# Reading a nanobody interface, mutation by mutation

An aspartate juts from a helix of the target, a siderophore-interacting protein C-terminal domain-containing protein from Agromyces, and hydrogen-bonds to the starting nanobody's backbone. All structures and binding effects here are computed, not measured.

Target sequence: MASRMRKPDPEGPRVLLAGDAADLPAMRQRLGECDPRTAGIVFVEVLSPLQIVRLDGPAGVAVHWLFRERRRGPIALRGEVLVGAVDAWLDEWMRADGGTRIEIWLGARTSSIVNAYARDLEHELAATS

Starting nanobody: EVQLVESGGGLVQPGRSLTLSCAASGFTVSKYYMGWYRQAPGKQRELVAAILARGTIYADSVKGRFTISRDNAKNSIYLQMNSLRPEDTALYYCAAITYPDEEFYWGQGTQVTVSS

Here is the predicted structure of the unmutated complex.
Amino acid sequence: MASRMRKPDPEGPRVLLAGDAADLPAMRQRLGECDPRTAGIVFVEVLSPLQIVRLDGPAGVAVHWLFRERRRGPIALRGEVLVGAVDAWLDEWMRADGGTRIEIWLGARTSSIVNAYARDLEHELAATS
Amino acid sequence: EVQLVESGGGLVQPGRSLTLSCAASGFTVSKYYMGWYRQAPGKQRELVAAILARGTIYADSVKGRFTISRDNAKNSIYLQMNSLRPEDTALYYCAAITYPDEEFYWGQGTQVTVSS
Repeated sequence: MASRMRKPDPEGPRVLLAGDAADLPAMRQRLGECDPRTAGIVFVEVLSPLQIVRLDGPAGVAVHWLFRERRRGPIALRGEVLVGAVDAWLDEWMRADGGTRIEIWLGARTSSIVNAYARDLEHELAATS
Repeated sequence: EVQLVESGGGLVQPGRSLTLSCAASGFTVSKYYMGWYRQAPGKQRELVAAILARGTIYADSVKGRFTISRDNAKNSIYLQMNSLRPEDTALYYCAAITYPDEEFYWGQGTQVTVSS
């Protein structure tokens, strides 16, 4: 099988996908439809590592599993860890690579935390054009 | 060592205001998810307000009355609580998620009691 040391094409599409366990079918479909040169990140918020499943996608797209269970303290509220991770990543992306367009898909909309964040994000993206 | 220290709680009459403070040490507040939470006896903990690098989130029950803010020079976040109601009575906690370790850190809490 071909080289697996190939770097993502720097001019290929860029994506951020974020969701919870209920979004896995939709995220899997979106990853399967990606151009093989696609680069970016997937965040999946689940309760615990027992919920990790295979999620295939382009070599340039990293998958990060986020857990609501904590080593200390109470279980995180639905969407807390997800929104925190998305926001931190986007902040770093805008600083390092803000000229490159990125397609964002944010699920987990049954979470009021995620819905509030998504609304603010949509307003910000509309204002920056 | 990450530490969060809340202050500013107390007993106040309905309709009055309080400002809660949360001083952070061991990390810089400017980039991380930080939030105010509250828990009344016999109730589940709930998010009151959160501040992120790029925005803020409020619980519906406090929108328009409470304002979260950040002072990077003092490495602190604040919660301005206006038009306080008896149902705002709770132990208020500050929390942060640090990266890349994704650990939640909690303060000890500060009591807010709204009563005549």

That aspartate, target Asp87, meets the binder's CDR2 loop, while CDR3 reaches target Glu80 and an arginine-rich loop. Numbering is sequential along each chain. Every mutation is in the binder, and each variant is compared with the reference, the best design so far.

## 1. Position 103

Q: What does aspartate in place of Glu103 do in CDR3?

A: The modelled interface improves. Glutamate only grazes target Arg70 and Arg72, whereas aspartate forms a salt bridge with target Arg71 and rests against Arg72. The shorter acid may position its charge better. This variant becomes the reference.

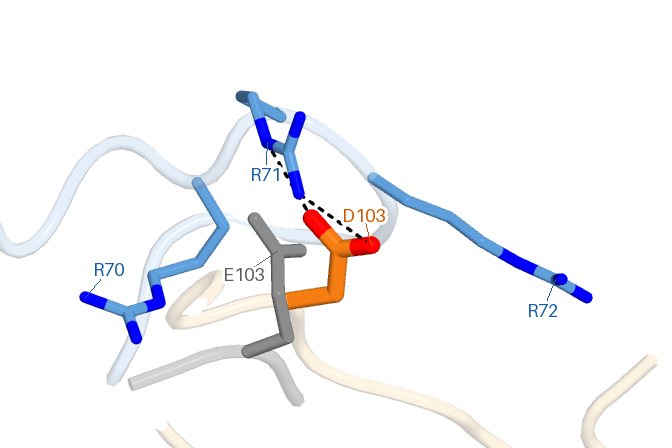
Aspartate (orange) in place of Glu103 (gray), with target Arg70, Arg71 and Arg72 (blue). In every panel, a dashed line is a polar contact in that particular model; the text goes by what most predictions agree on, which may be fewer bonds.

## 2. Position 33

Q: How about asparagine in place of Tyr33, in CDR1?

A: It is predicted to bind better and is carried forward. Tyrosine lies against target Glu80 and Gly84, while asparagine hardly reaches Gly84. These contacts do not explain the gain.

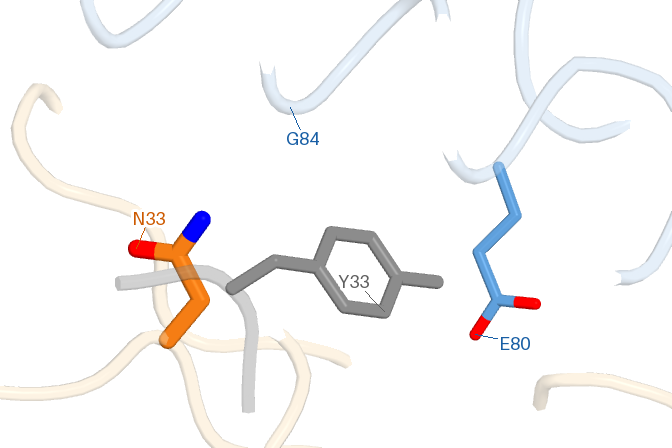
Asparagine in place of Tyr33, with target Glu80 and Gly84.

## 3. Position 33

Q: And isoleucine in place of Asn33?

A: Binding is less likely, by the model, so asparagine stays. Both side chains merely skim target Gly84, though binder Ile97 loses contact with target Glu80. A small polar residue may suit this position better than a hydrophobic one.

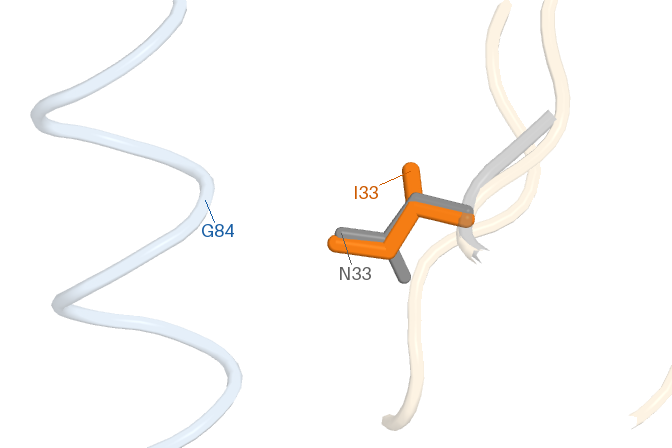
Isoleucine in place of Asn33, beside target Gly84.

## 4. Positions 54, 103 and 104

Q: What follows from glutamate in place of Arg54, glutamate in place of Asp103 and valine in place of Phe104?

A: Predicted binding is far worse, with no reliable placement of the nanobody. In the reference, binder Arg54 forms a salt bridge with target Glu124, and binder Phe104 lies along the arginine-rich loop. An acid at 54 probably repels target Asp87, Asp91 and Glu124, but no mutation is isolated here.

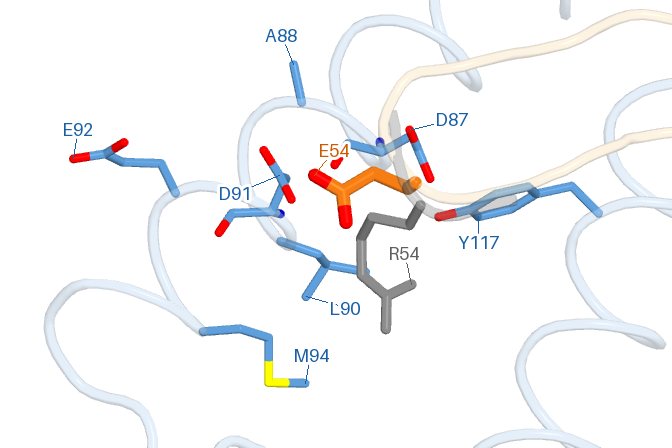
Glutamate in place of Arg54, laid onto the reference pose near target Asp87, Leu90 and Asp91.

## 5. Positions 54, 57 and 99

Q: What of valine in place of Arg54, tyrosine in place of Ile57 and isoleucine in place of Tyr99?

A: The modelled interface deteriorates. The old residues touch the target's helices, including Asp87, Tyr117 and Ala85. The nanobody now docks differently, with the new residues against the target's own Arg54, Pro49 and Val53. Any of the mutations could contribute.

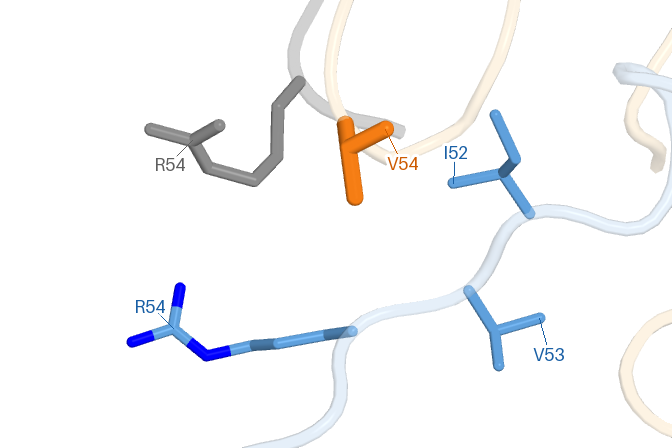
Valine in place of binder Arg54, with the old binder laid onto the new pose by target Ile52, Val53 and Arg54.

## 6. Positions 101 to 103

Q: What happens with serine in place of Asp101, aspartate in place of Glu102 and proline in place of Asp103?

A: The variant is more likely to bind, by the model, and becomes the reference. Positions 101 and 102 start without stable contacts. Now the Ser101 backbone hydrogen-bonds to target Arg70, while Asp102 forms a salt bridge with that arginine and hydrogen-bonds to the target backbone at Arg71 and Arg72. Pro103 touches target Arg72 more lightly than aspartate does.

The pose also shifts: binder Tyr37 moves from target Leu77 and Glu80 to Pro74, and binder Leu47 takes its place. Placement of acids may matter more than their number, though no single mutation can take the credit.

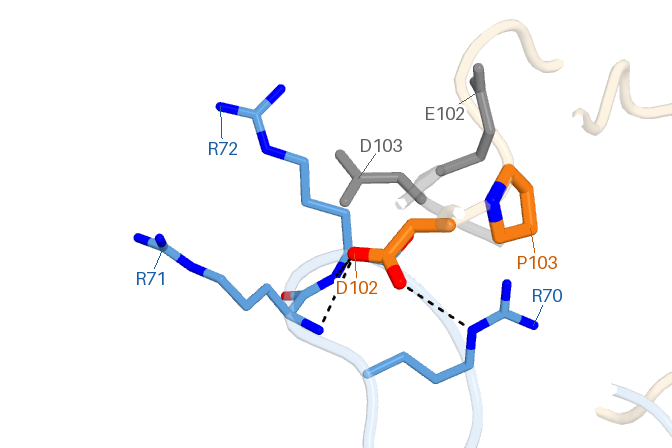
Aspartate in place of Glu102 and proline in place of Asp103, with target Arg70, Arg71 and Arg72.

## 7. Position 57

Q: How does arginine in place of Ile57 fare in CDR2?

A: It is predicted to bind far worse, and no convincing complex emerges. Isoleucine nestles against target Glu80, Val83 and Ile113. That largely hydrophobic patch probably cannot accommodate a long, charged side chain, despite the nearby acid.

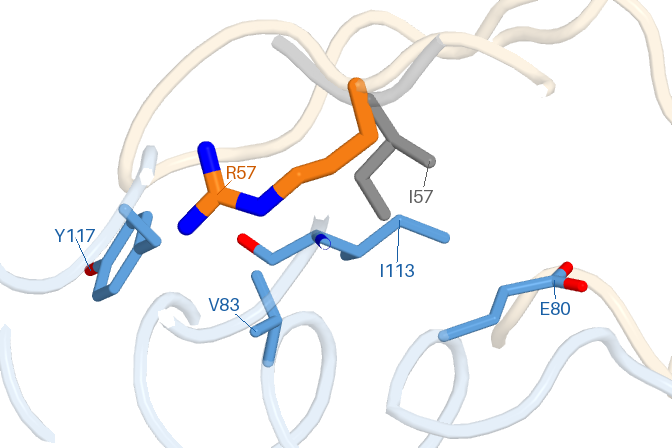
Arginine in place of Ile57, laid onto the reference pose near target Glu80, Val83 and Ile113.

## 8. Position 99

Q: What does lysine in place of Tyr99 bring?

A: The modelled interface deteriorates. Tyrosine hydrogen-bonds to target Glu80 and covers Val81 and Gly84, while lysine holds no lasting contact. A flexible charge seems a poor substitute for the ring. The pose shifts, returning binder Tyr37 to target Leu77 and Glu80.

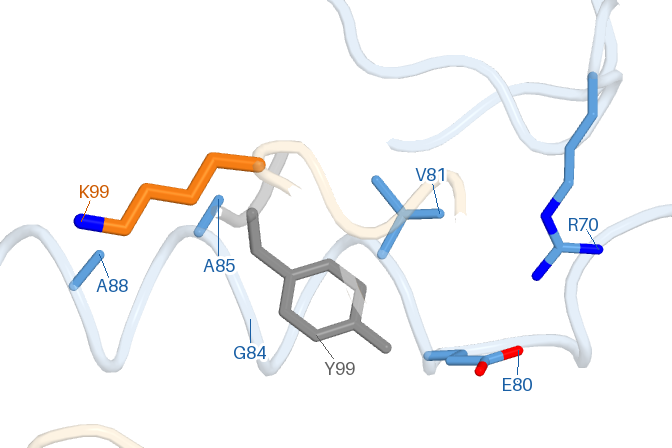
Lysine in place of Tyr99, with target Glu80, Val81 and Gly84.

## 9. Position 54

Q: What about methionine in place of Arg54?

A: By the model, binding is far less likely. Methionine keeps the backbone hydrogen bond to target Asp87 and touches target Leu90 and Leu121, but the salt bridge to Glu124 disappears and the pose shifts. This suggests that the positive charge matters, beyond mere length.

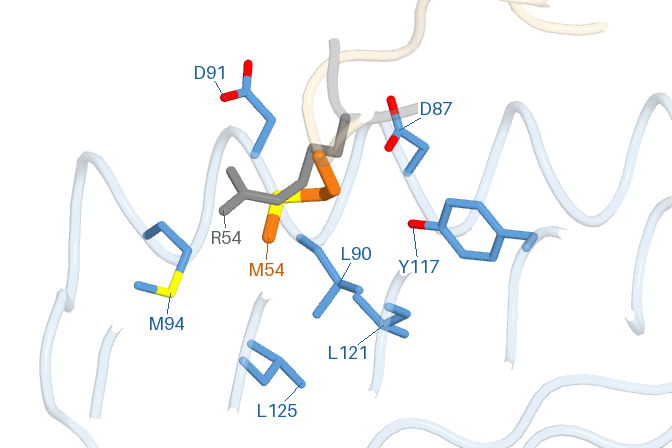
Methionine in place of Arg54, with target Asp87, Leu90 and Leu121.

## 10. Position 59

Q: What comes of leucine in place of Ala59?

A: Predicted binding is worse. Alanine brushes target Leu77, and leucine only brushes target Ser112. Meanwhile binder Asp102 loses its salt bridge to target Arg70 and its hydrogen bond to Arg71, so the cost may be indirect.

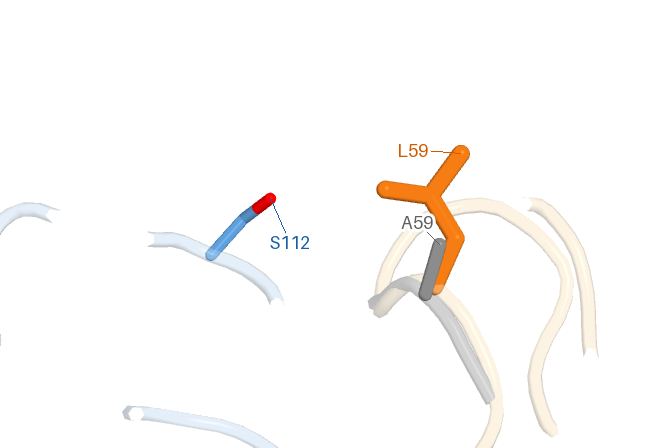
Leucine in place of Ala59, with the old binder laid onto the new pose near target Ser112.

## 11. Position 101

Q: And threonine in place of Ser101?

A: Predicted binding is essentially unchanged, so serine stays. Threonine keeps the backbone bond to target Arg70 and adds hydrogen bonds to Arg70 and Glu80. However, binder Tyr99 lets go of target Glu80 and Val81, and the gains and losses appear to cancel.

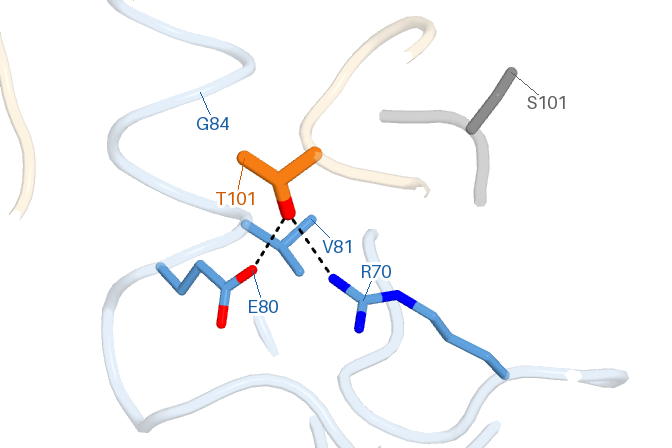
Threonine in place of Ser101, with the old binder laid onto the new pose near target Arg70 and Glu80.

## 12. Position 52

Q: How does isoleucine in place of Leu52 compare?

A: The modelled interface deteriorates sharply. Both residues lean on target Asp87, and isoleucine also reaches Tyr117, but the pose shifts and binder Leu47 leaves target Leu77 and Glu80. Branching nearer the backbone may fit poorly here.

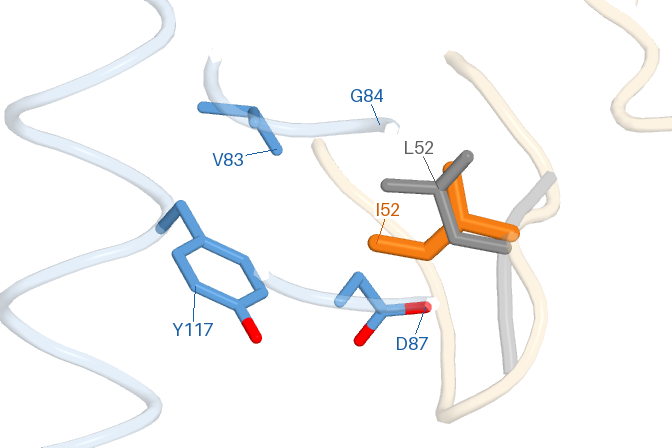
Isoleucine in place of Leu52, with target Asp87 and Tyr117.

## 13. Position 52

Q: What does arginine in place of Leu52 do?

A: The variant is far less likely to bind, by the model, which cannot place it with confidence. Leucine's neighbor, target Asp87, offers an opposite charge, but the space may demand leucine's shape.

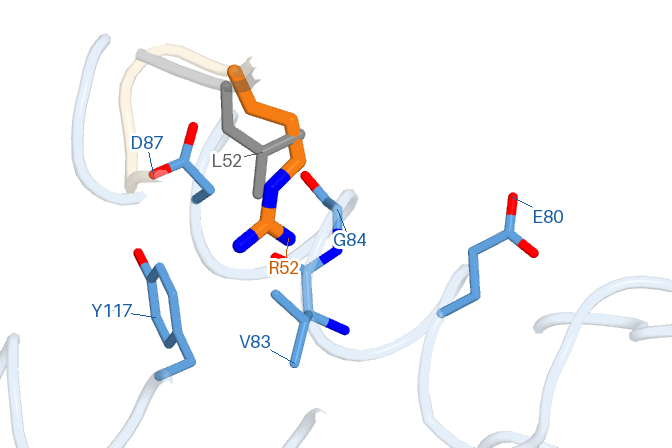
Arginine in place of Leu52, laid onto the reference pose near target Val83, Gly84 and Asp87.

## 14. Positions 58, 99 and 101

Q: What results from threonine in place of Tyr58, valine in place of Tyr99 and aspartate in place of Ser101?

A: The combination is predicted to bind worse. Position 58 stays peripheral, and Asp101 gains a salt bridge with target Arg71 in a shifted pose. Valine loses tyrosine's hold on target Glu80, Val81 and Gly84, a plausible cause that this variant does not isolate.

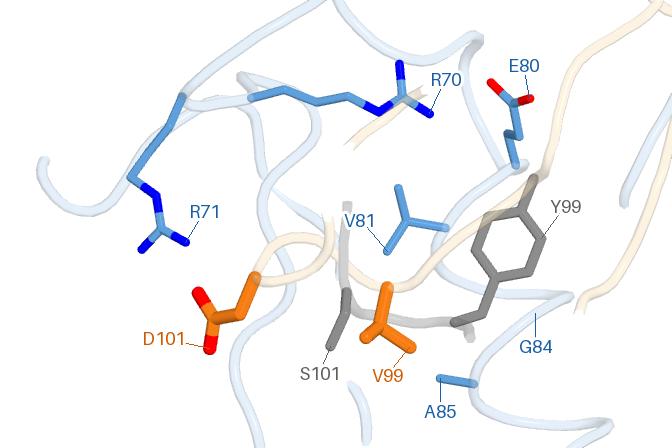
Valine in place of Tyr99 and aspartate in place of Ser101, with target Arg70, Arg71 and Glu80.

## 15. Positions 52, 99 and 100

Q: How about asparagine in place of Leu52, phenylalanine in place of Tyr99 and glutamate in place of Pro100?

A: Predicted binding is far worse, and the pose is uncertain. In the reference, these residues meet target Asp87, Glu80 and Leu66, respectively. The mutations remove tyrosine's hydroxyl and swap nonpolar side chains for polar ones, but their effects cannot be separated.

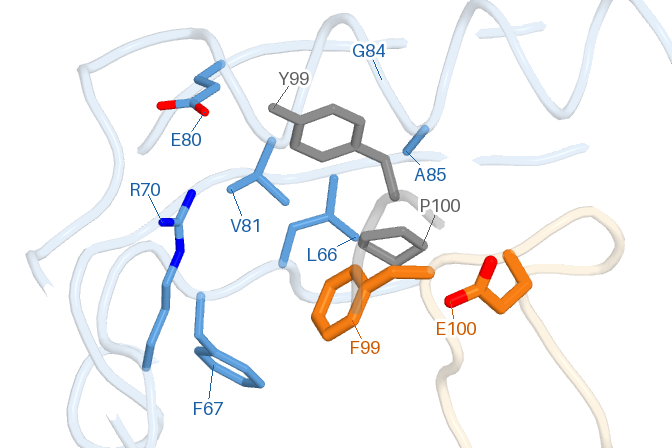
Phenylalanine in place of Tyr99 and glutamate in place of Pro100, laid onto the reference pose near target Leu66 and Glu80.

## 16. Position 55

Q: What happens with asparagine in place of Gly55?

A: The modelled interface deteriorates greatly. Glycine scarcely meets target Asp87, whereas asparagine bonds to it through the backbone and touches target Tyr117. Yet the pose shifts, and binder Leu47 again loses its target partners. The loop may need glycine's small size or backbone freedom.

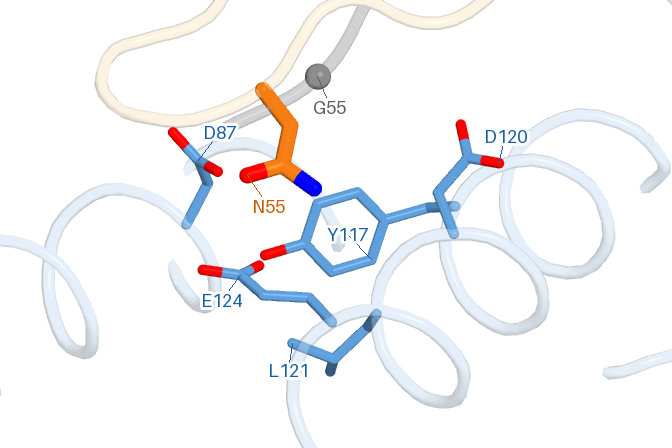
Asparagine in place of Gly55, with target Asp87 and Tyr117.

## What this target wants

Variant 6 is the best overall and is predicted to bind far better than the start, with a confidently modelled interface. It carries Asn33, Ser101, Asp102 and Pro103.

Final nanobody: EVQLVESGGGLVQPGRSLTLSCAASGFTVSKYNMGWYRQAPGKQRELVAAILARGTIYADSVKGRFTISRDNAKNSIYLQMNSLRPEDTALYYCAAITYPSDPFYWGQGTQVTVSS

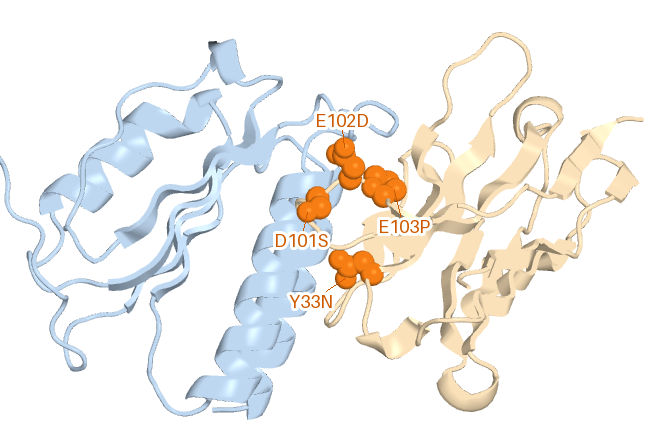
The final complex, with the target pale blue, the binder pale orange and side chains that differ from the start as orange spheres.

In CDR2, the predictions favor leucine at 52 against target Asp87, backbone hydrogen bonds from 53 and 54 to that aspartate, and arginine at 54 paired with target Glu124. They also favor glycine at 55 and hydrophobic isoleucine at 57, against target Val83 and Ile113.

In CDR3, they favor tyrosine at 99 over target Glu80, Val81 and Gly84. Serine or threonine at 101, followed by aspartate and proline, suits the target's arginine-rich loop. At binder position 33, small, polar asparagine does best among the residues tried.

The models argue against removing the charge at 54, putting arginine at 52 or 57, using isoleucine at 52, enlarging 55 or 59, and giving up the ring at 99. An added local contact is worth judging by what happens to the rest of the interface.